The target was a glycoside transferase of family 2 from Bacteroides.

Target sequence, possibly a single domain: MPFVSVVLPAYKATCLKEAVHSILSQTYRDFELIIVNDASPENVKEVVAKFQDERLAYYENEYNVGGKDLVKQWNDYCLPKTSGEWVVMASDDDMYAPTYLEEMVKLTEKYSQYDLFHCRVNKINIFFWGG

Starting minibinder sequence: NDSFKYRFFIPTAALIQLLKAILKQIKRAIKKEPTPDLEEHKAVAESMISLLESGEPVQPKTEEERLRIRRLFAYMESFKKQDEDDQ

A model of the two together, with the target as the first chain:
């Protein structure tokens, strides 16, 4: 079982390739990446299909859950798919620094009694062209 | 079960959105029947959102503050157990 489960509920495909690439390129490697396509009308499946990595698992929701009930999406469609000791929530429109997971794991070692950490992700540094 | 079973890292922006979703459910529940526990959850969620939107981290300084946050997330996990699908 991996130490970390990275969960990525996916709906927007615009920056998804870059988000997925930034996670699979992490210096810390003992993780699974679980992508849950939340019934997107965009080409999420095609974007994800271009990645070949044994740590990557892909699921599709039958209907859009997160747009109506974010808690249900999290509780019922994301968390039950995880097998890791730690869950990292990711977004389809973020890029993650190469050491993001490594730094998180170090925090779990230093602060072993805590169950929840939050931090900023560098959304501003995604290469997005203007829309 | 009142304990939250998962351990996580969550980006701050995503945490704000999740807290807002939880707060909406708390407010509906209070409208039906206010309880001291629900009022605690409401206050914790509102305080966390306020800090995070101002750019400040949520870092509980006491064990009691930490437990209040844990109880809030345990409440979130219980939404399914409240059988929302029963009309």
């Amino acid at each position: 079982m991996p130490f970390v489960s990275v969960v990525l509920p996916a709906y927007k495909a615009t920056c998804l390739k870059e988000a997925v690439h930034s996670i699979l390129s992490q210096t810390y490697r003992d993780f699974e990446l679980i992508i849950v396509n939340d019934a997107s009308p965009e080409n999420v499946k095609e974007v994800v299909a271009k990645f070949q990595d044994e740590r990557l698992a892909y699921y599709e929701n039958e209907y859009n859950v997160g747009g109506k009930d974010l808690v249900k999406q999290w509780n019922d469609y994301c968390l039950p798919k995880t097998s890791g000791e730690w869950v990292v929530m990711a977004s389809d429109d973020d890029m993650y620094a190469p050491t993001y997971l490594e730094e998180m794991v170090k925090l779990t070692e230093k602060y072993s009694q805590y169950d929840l950490f939050h931090c900023r992700v560098n959304k501003i540094n995604i290469f997005f062209w203007g829309g | 079960n009142d304990s939250f079973k998962y351990r996580f890292f969550i980006p701050t922006a995503a945490l704000i959105q999740l807290l807002k979703a939880i707060l909406k459910q708390i407010k509906r529940a209070i409208k039906k029947e206010p309880t001291p526990d629900l009022e605690e959850h409401k206050a914790v969620a509102e305080s966390m959102i306020s800090l995070l939107e101002s750019g400040e981290p949520v870092q509980p300084k006491t064990e009691e503050e930490r437990l209040r946050i844990r109880r809030l997330f345990a409440y979130m996990e219980s939404f399914k157990k409240q059988d929302e699908d029963d009309q």

Nothing was measured at the bench: all structures and effects described here were computed predictions.

## Design 1: Phe8

Mutating the binder's phenylalanine 8 to leucine was predicted to be helpful. This strand residue kept its packing against target Val87 and Leu116 and its backbone hydrogen bonds to Asp115 and Phe117, giving up only the contact with Trp74. A smaller hydrophobic side chain may have fitted more comfortably between the two target strands. This design became the parent, the best so far and the basis for the next mutation.

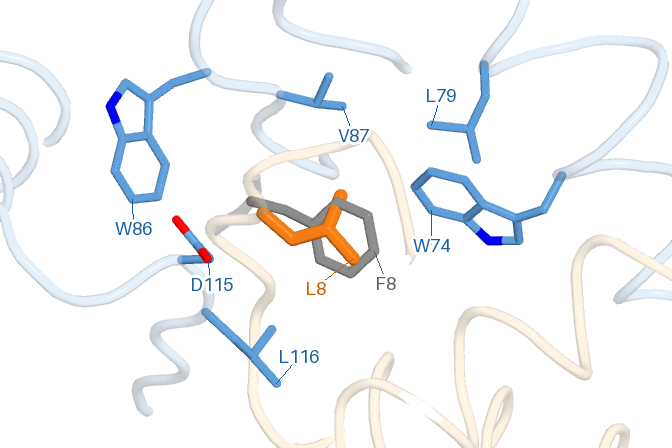
Phenylalanine 8 (gray) to leucine (orange), with target residues including Trp74, Val87 and Leu116 in blue. The close-ups each come from a single predicted structure, whose polar contacts are dashed; a bond that most other predictions lack is treated as absent in the text.

## Design 2: Lys81

The predicted effect of lysine 81 to glycine was positive, and the mutation was kept. The lysine, in a binder loop, had made no lasting contact, whereas the glycine's backbone hydrogen-bonded to target Asp76. Glycine allows backbone angles that other residues resist, which may have let the loop approach the target.

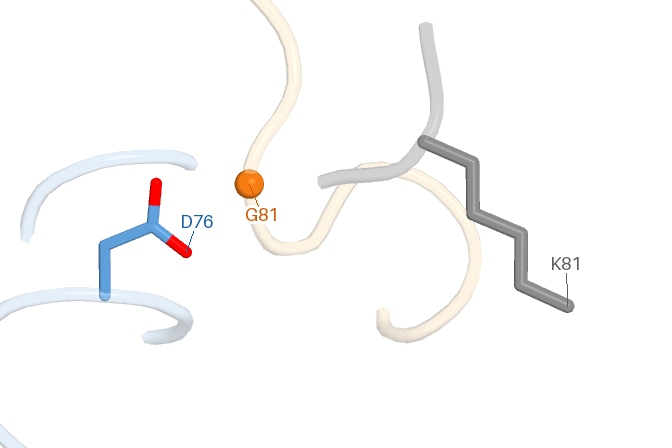
Lysine 81 to glycine near target Asp76, with the old binder overlaid on the new pose.

## Design 3: Gln25

Glutamine 25 to lysine, in the binder's first helix, was predicted to be helpful and joined the parent. Both side chains lay against target Val71, but a hydrogen bond to target Asp69 became a salt bridge. The gain probably came from pairing opposite charges while lysine's long hydrocarbon stem preserved the packing.

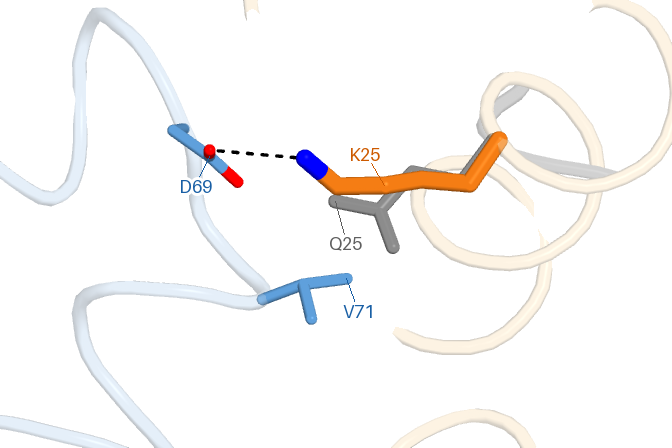
Glutamine 25 to lysine, beside target Asp69 and Val71.

## Design 4: Ala14

Changing alanine 14 to methionine had a positive predicted effect, giving a new parent. Alanine, also in the first helix, had no consistent partner. Methionine reached target Pro9, Met89, Ala90 and Ser91, suggesting that its flexible, nonpolar chain filled space beyond the reach of a methyl group.

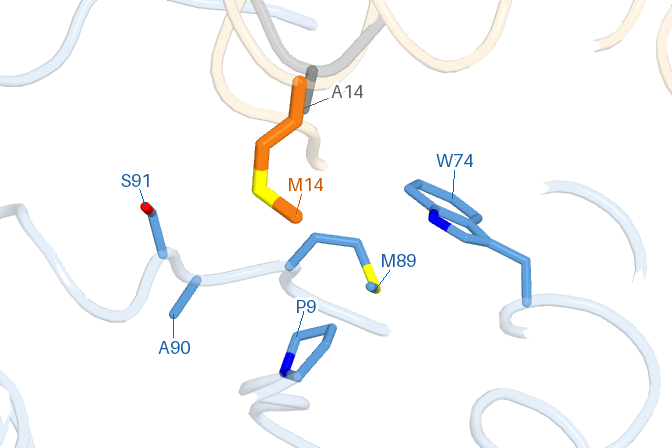
Alanine 14 to methionine, among target Pro9, Trp74, Met89, Ala90 and Ser91.

## Design 5: Phe73

Phenylalanine 73 to alanine was predicted to be harmful, so the parent stayed. The ring had extended from the binder's third helix onto target Leu116, while alanine made no reliable contact. Binder Ile10 also lost touch with Leu116. Removing the ring probably loosened the hydrophobic cluster around that target residue.

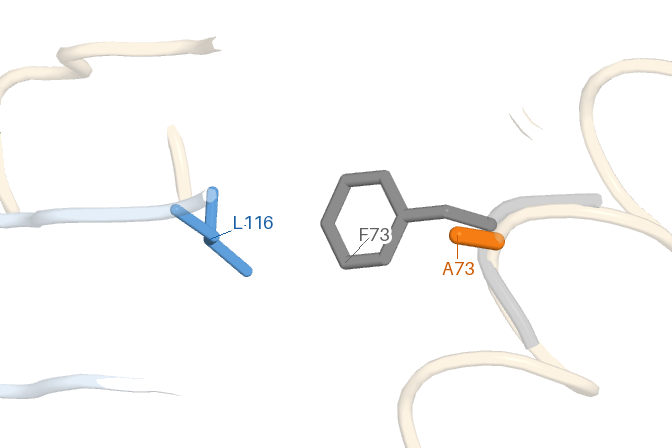
Phenylalanine 73 to alanine, next to target Leu116.

## Design 6: Ile10

For isoleucine 10 to glutamine, the predicted effect was negative, and the mutation was dropped. In the binder's strand, glutamine still met target Trp74 but traded Leu116 for Val88 and Met89, adding hydrogen bonds to the backbone of Val87 and Met89. Meanwhile, binder Phe9 lost its backbone bond to target Met89. The new bonds may not have repaid the cost of burying a polar amide and disturbing the strand pairing.

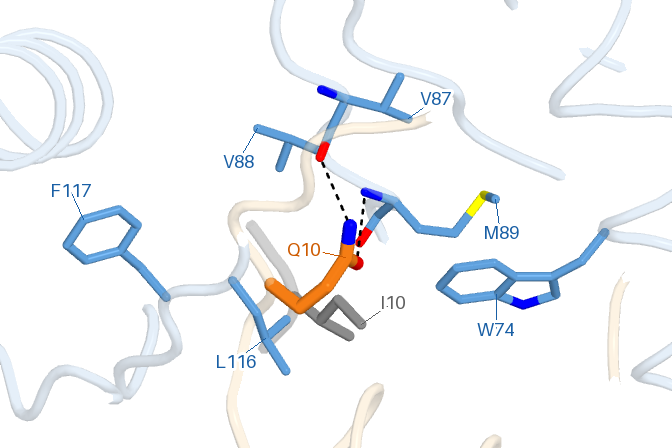
Isoleucine 10 to glutamine, with target Trp74, Val87, Val88, Met89 and Leu116.

## Design 7: Phe9

Phenylalanine 9 to leucine was predicted to be harmless, but no improvement on the parent, which was retained. Leucine preserved the strand's backbone bonds and the packing against target Val88, Met104 and Phe117, exchanging Leu107 and Cys119 for Trp86 and Thr108. This hydrophobic patch apparently did not require an aromatic ring.

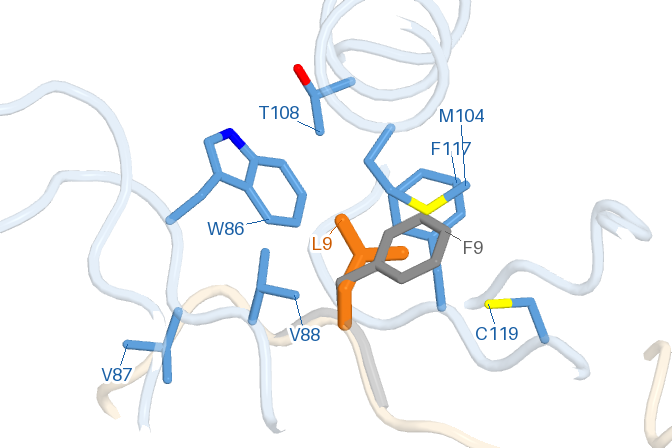
Phenylalanine 9 to leucine, among target Trp86, Val88, Met104, Thr108 and Phe117.

## Design 8: Tyr6

The mutation of tyrosine 6 to isoleucine had a negative predicted effect and was not kept. In the loop preceding the binder's strand, isoleucine still touched target Leu79 and added Val87. Neighboring binder Arg7 lost its bonds to target Ser112 and Asp115, hinting at a local shift, but the contacts did not clearly explain the decline.

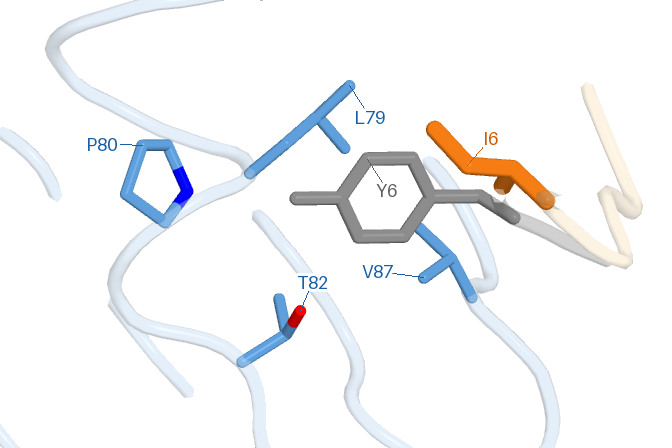
Tyrosine 6 to isoleucine, near target Leu79, Pro80, Thr82 and Val87.

## Design 9: Lys80

With lysine 80 to glutamate, the predicted effect was neutral, leaving the parent in place. The lysine, in a binder loop, had rested against target Asn75; glutamate only grazed target Asn75, Asp76 and Pro80. Tolerance of a charge reversal suggested that this side chain contributed little.

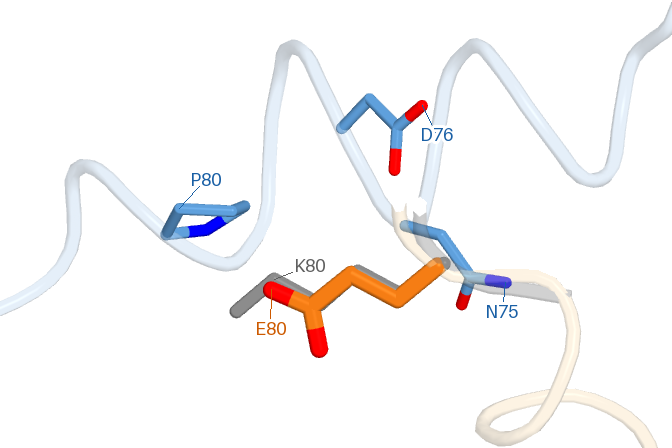
Lysine 80 to glutamate, beside target Asn75, Asp76 and Pro80.

## Design 10: Leu8

Leucine 8 to histidine was predicted to be very harmful, and leucine stayed. The strand's backbone bonds survived, as did the contact with target Leu116, but the side chain left Val87 for Trp74. The original phenylalanine had also touched Trp74 and done less well than leucine. A ring may have fitted awkwardly here, with histidine's polarity adding a penalty in such nonpolar surroundings.

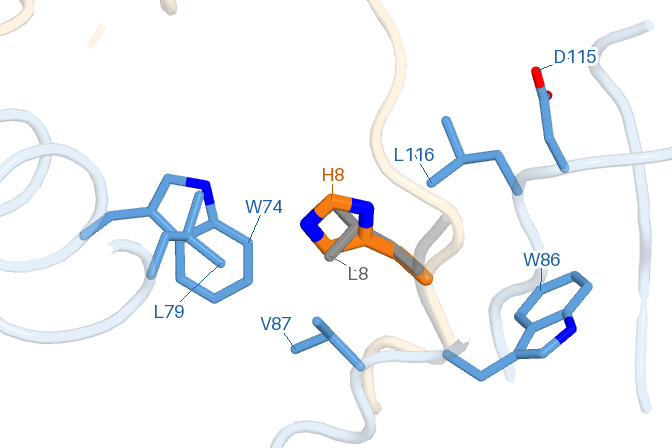
Leucine 8 to histidine, with target Trp74, Val87 and Leu116.

## Design 11: Thr12

Threonine 12 to aspartate made essentially no predicted difference and was not adopted. At the start of the binder's first helix, aspartate reproduced threonine's hydrogen bonds to target His118 and the backbone of Cys119. It also lay against target Cys119 and Arg120, without evident benefit.

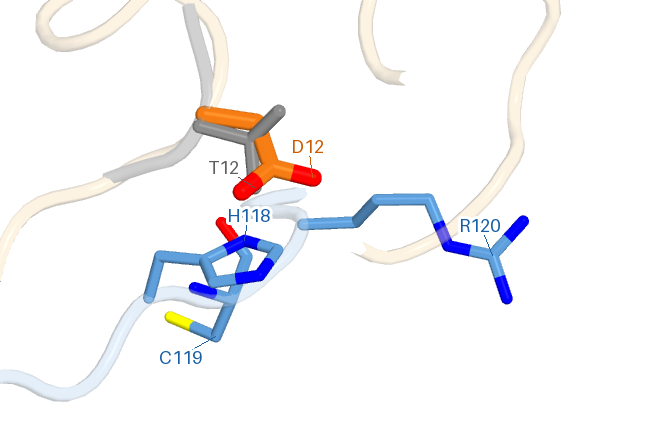
Threonine 12 to aspartate, beside target His118, Cys119 and Arg120.

## Design 12: Ile10

The predicted effect of isoleucine 10 to tyrosine was negative, so the parent was unchanged. Tyrosine retained the backbone bonds and the packing against target Trp74 and Leu116, and added Met89, while binder Arg7 lost its bonds to target Ser112 and Asp115. Since glutamine had also fared worse, the site seemed to prefer a compact, nonpolar residue. Isoleucine also branches close to the backbone, which favors a strand conformation.

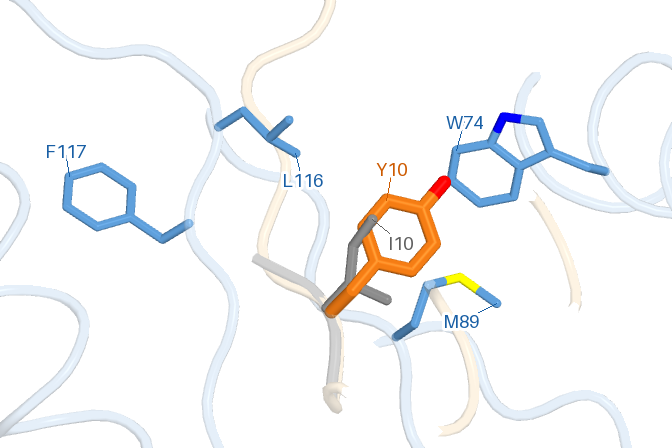
Isoleucine 10 to tyrosine, among target Trp74, Met89, Leu116 and Phe117.

## Design 13: Arg7

Arginine 7 to alanine had a strongly negative predicted effect and was discarded. From the binder's strand, arginine had formed salt bridges with target Glu85 and Asp115 and hydrogen bonds to the backbone of Ser112 and Tyr114. Alanine lost all of these, although it still touched target Trp86 and paired with the target's backbone. Leaving the acidic site without this positive charge was the likely cost.

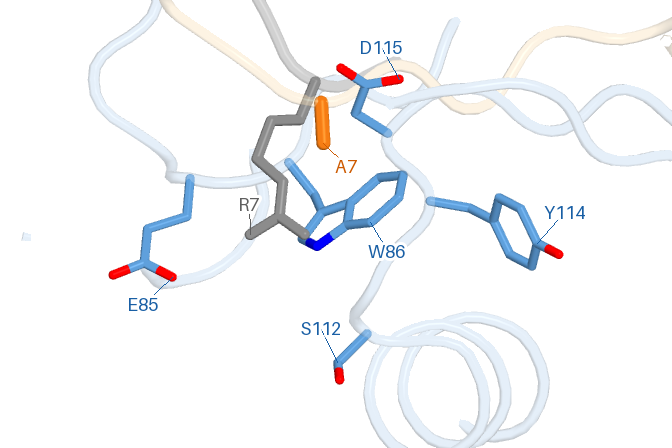
Arginine 7 to alanine, with target Glu85, Trp86, Ser112, Tyr114 and Asp115.

## Design 14: Thr12

Mutating threonine 12 to valine was predicted to be harmless, though it did not displace the parent. Valine resembles threonine in shape but lacks the hydroxyl, and it kept only the backbone-to-backbone bond with target Cys119. Together with the aspartate result, this suggested that the side-chain hydrogen bonds here were dispensable.

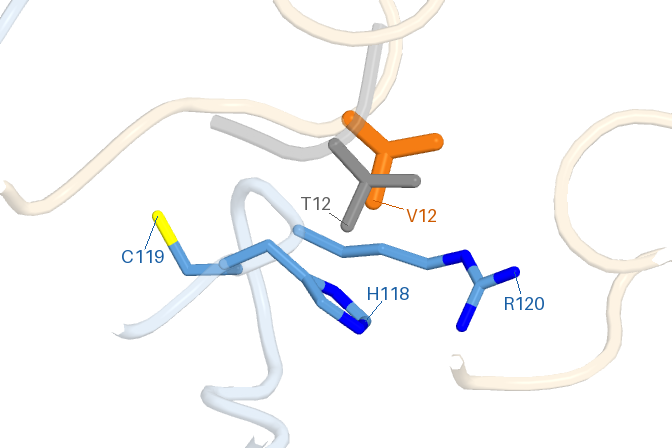
Threonine 12 to valine, near target His118, Cys119 and Arg120.

## Design 15: Glu77

For glutamate 77 to threonine, in the binder's third helix, the predicted effect was neutral, and the parent stood. Either residue merely brushed target Asn75, so removing the charge presumably disturbed little at the interface.

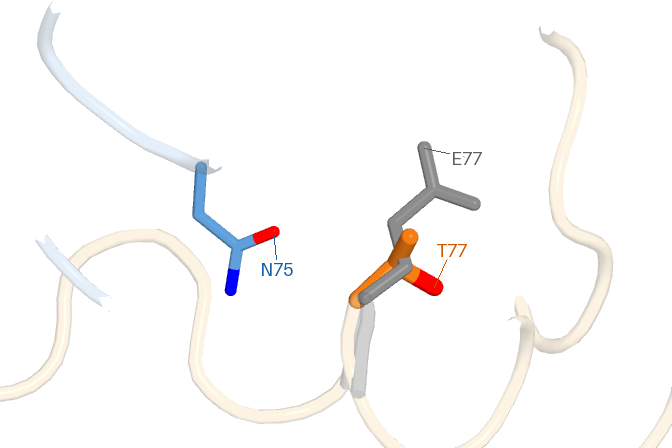
Glutamate 77 to threonine, next to target Asn75.

## Design 16: Arg7

Arginine 7 to lysine was predicted to be harmless, with no gain to carry forward. Lysine kept the salt bridge to target Glu85 and the packing against Trp86. It touched target Asp115 without a salt bridge and lost the hydrogen bonds to Ser112 and Tyr114. Set beside alanine, this pointed to a positive charge reaching Glu85 as the important feature. It also made Arg7's lost bonds a doubtful explanation for designs 8 and 12.

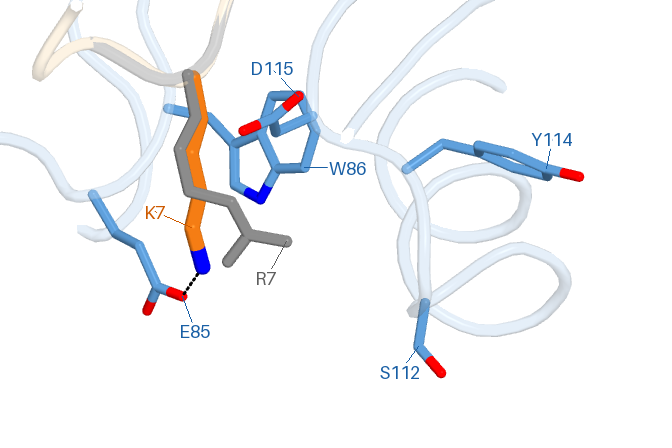
Arginine 7 to lysine, with target Glu85, Trp86, Ser112, Tyr114 and Asp115.

## Design 17: Glu77

Glutamate 77 to aspartate had no appreciable predicted effect and was not kept. The shorter acid made the same glancing contact with target Asn75 as glutamate and threonine had, consistent with a position at the interface's margin.

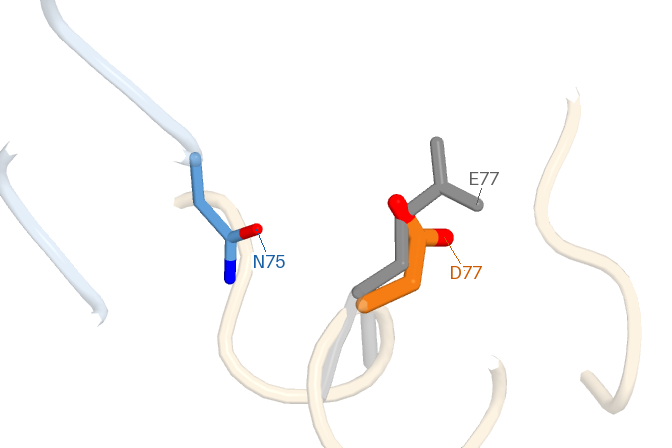
Glutamate 77 to aspartate, beside target Asn75.

## What the predictions favored

The best design overall was design 4, predicted to be far better than the start, with a confidently modelled interface. It combined phenylalanine 8 to leucine, lysine 81 to glycine, glutamine 25 to lysine and alanine 14 to methionine.

Final sequence: NDSFKYRLFIPTAMLIQLLKAILKKIKRAIKKEPTPDLEEHKAVAESMISLLESGEPVQPKTEEERLRIRRLFAYMESFKGQDEDDQ

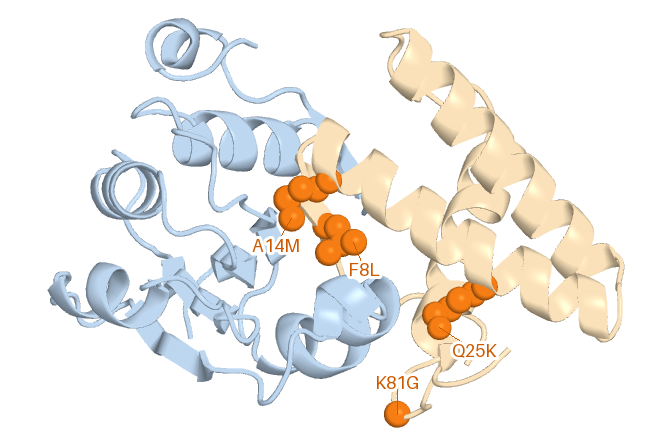
The final complex, with the target pale blue, the binder pale orange and side chains that differ from the start as orange spheres.

The predictions favored a binder whose strand, around residues 7 to 10, paired with the target's backbone on both sides: Val87 and Met89 on one, Asp115, Phe117 and Cys119 on the other. Along that strand, they favored arginine or lysine at 7, facing target Glu85, then leucine at 8, a sizable hydrophobic residue such as phenylalanine or leucine at 9, and isoleucine at 10.

Around this core, the preferred binder residues were tyrosine at 6, a long nonpolar side chain at 14 reaching target Met89, a positive charge at 25 opposite target Asp69, phenylalanine at 73 against target Leu116, and glycine at 81. Binder positions 12, 77 and 80 tolerated the mutations tried. The changes to avoid, by these predictions, were above all cutting back the charged side chain at 7 or placing a polar ring at 8, followed by polar or bulky residues at 10, isoleucine at 6 and loss of the ring at 73.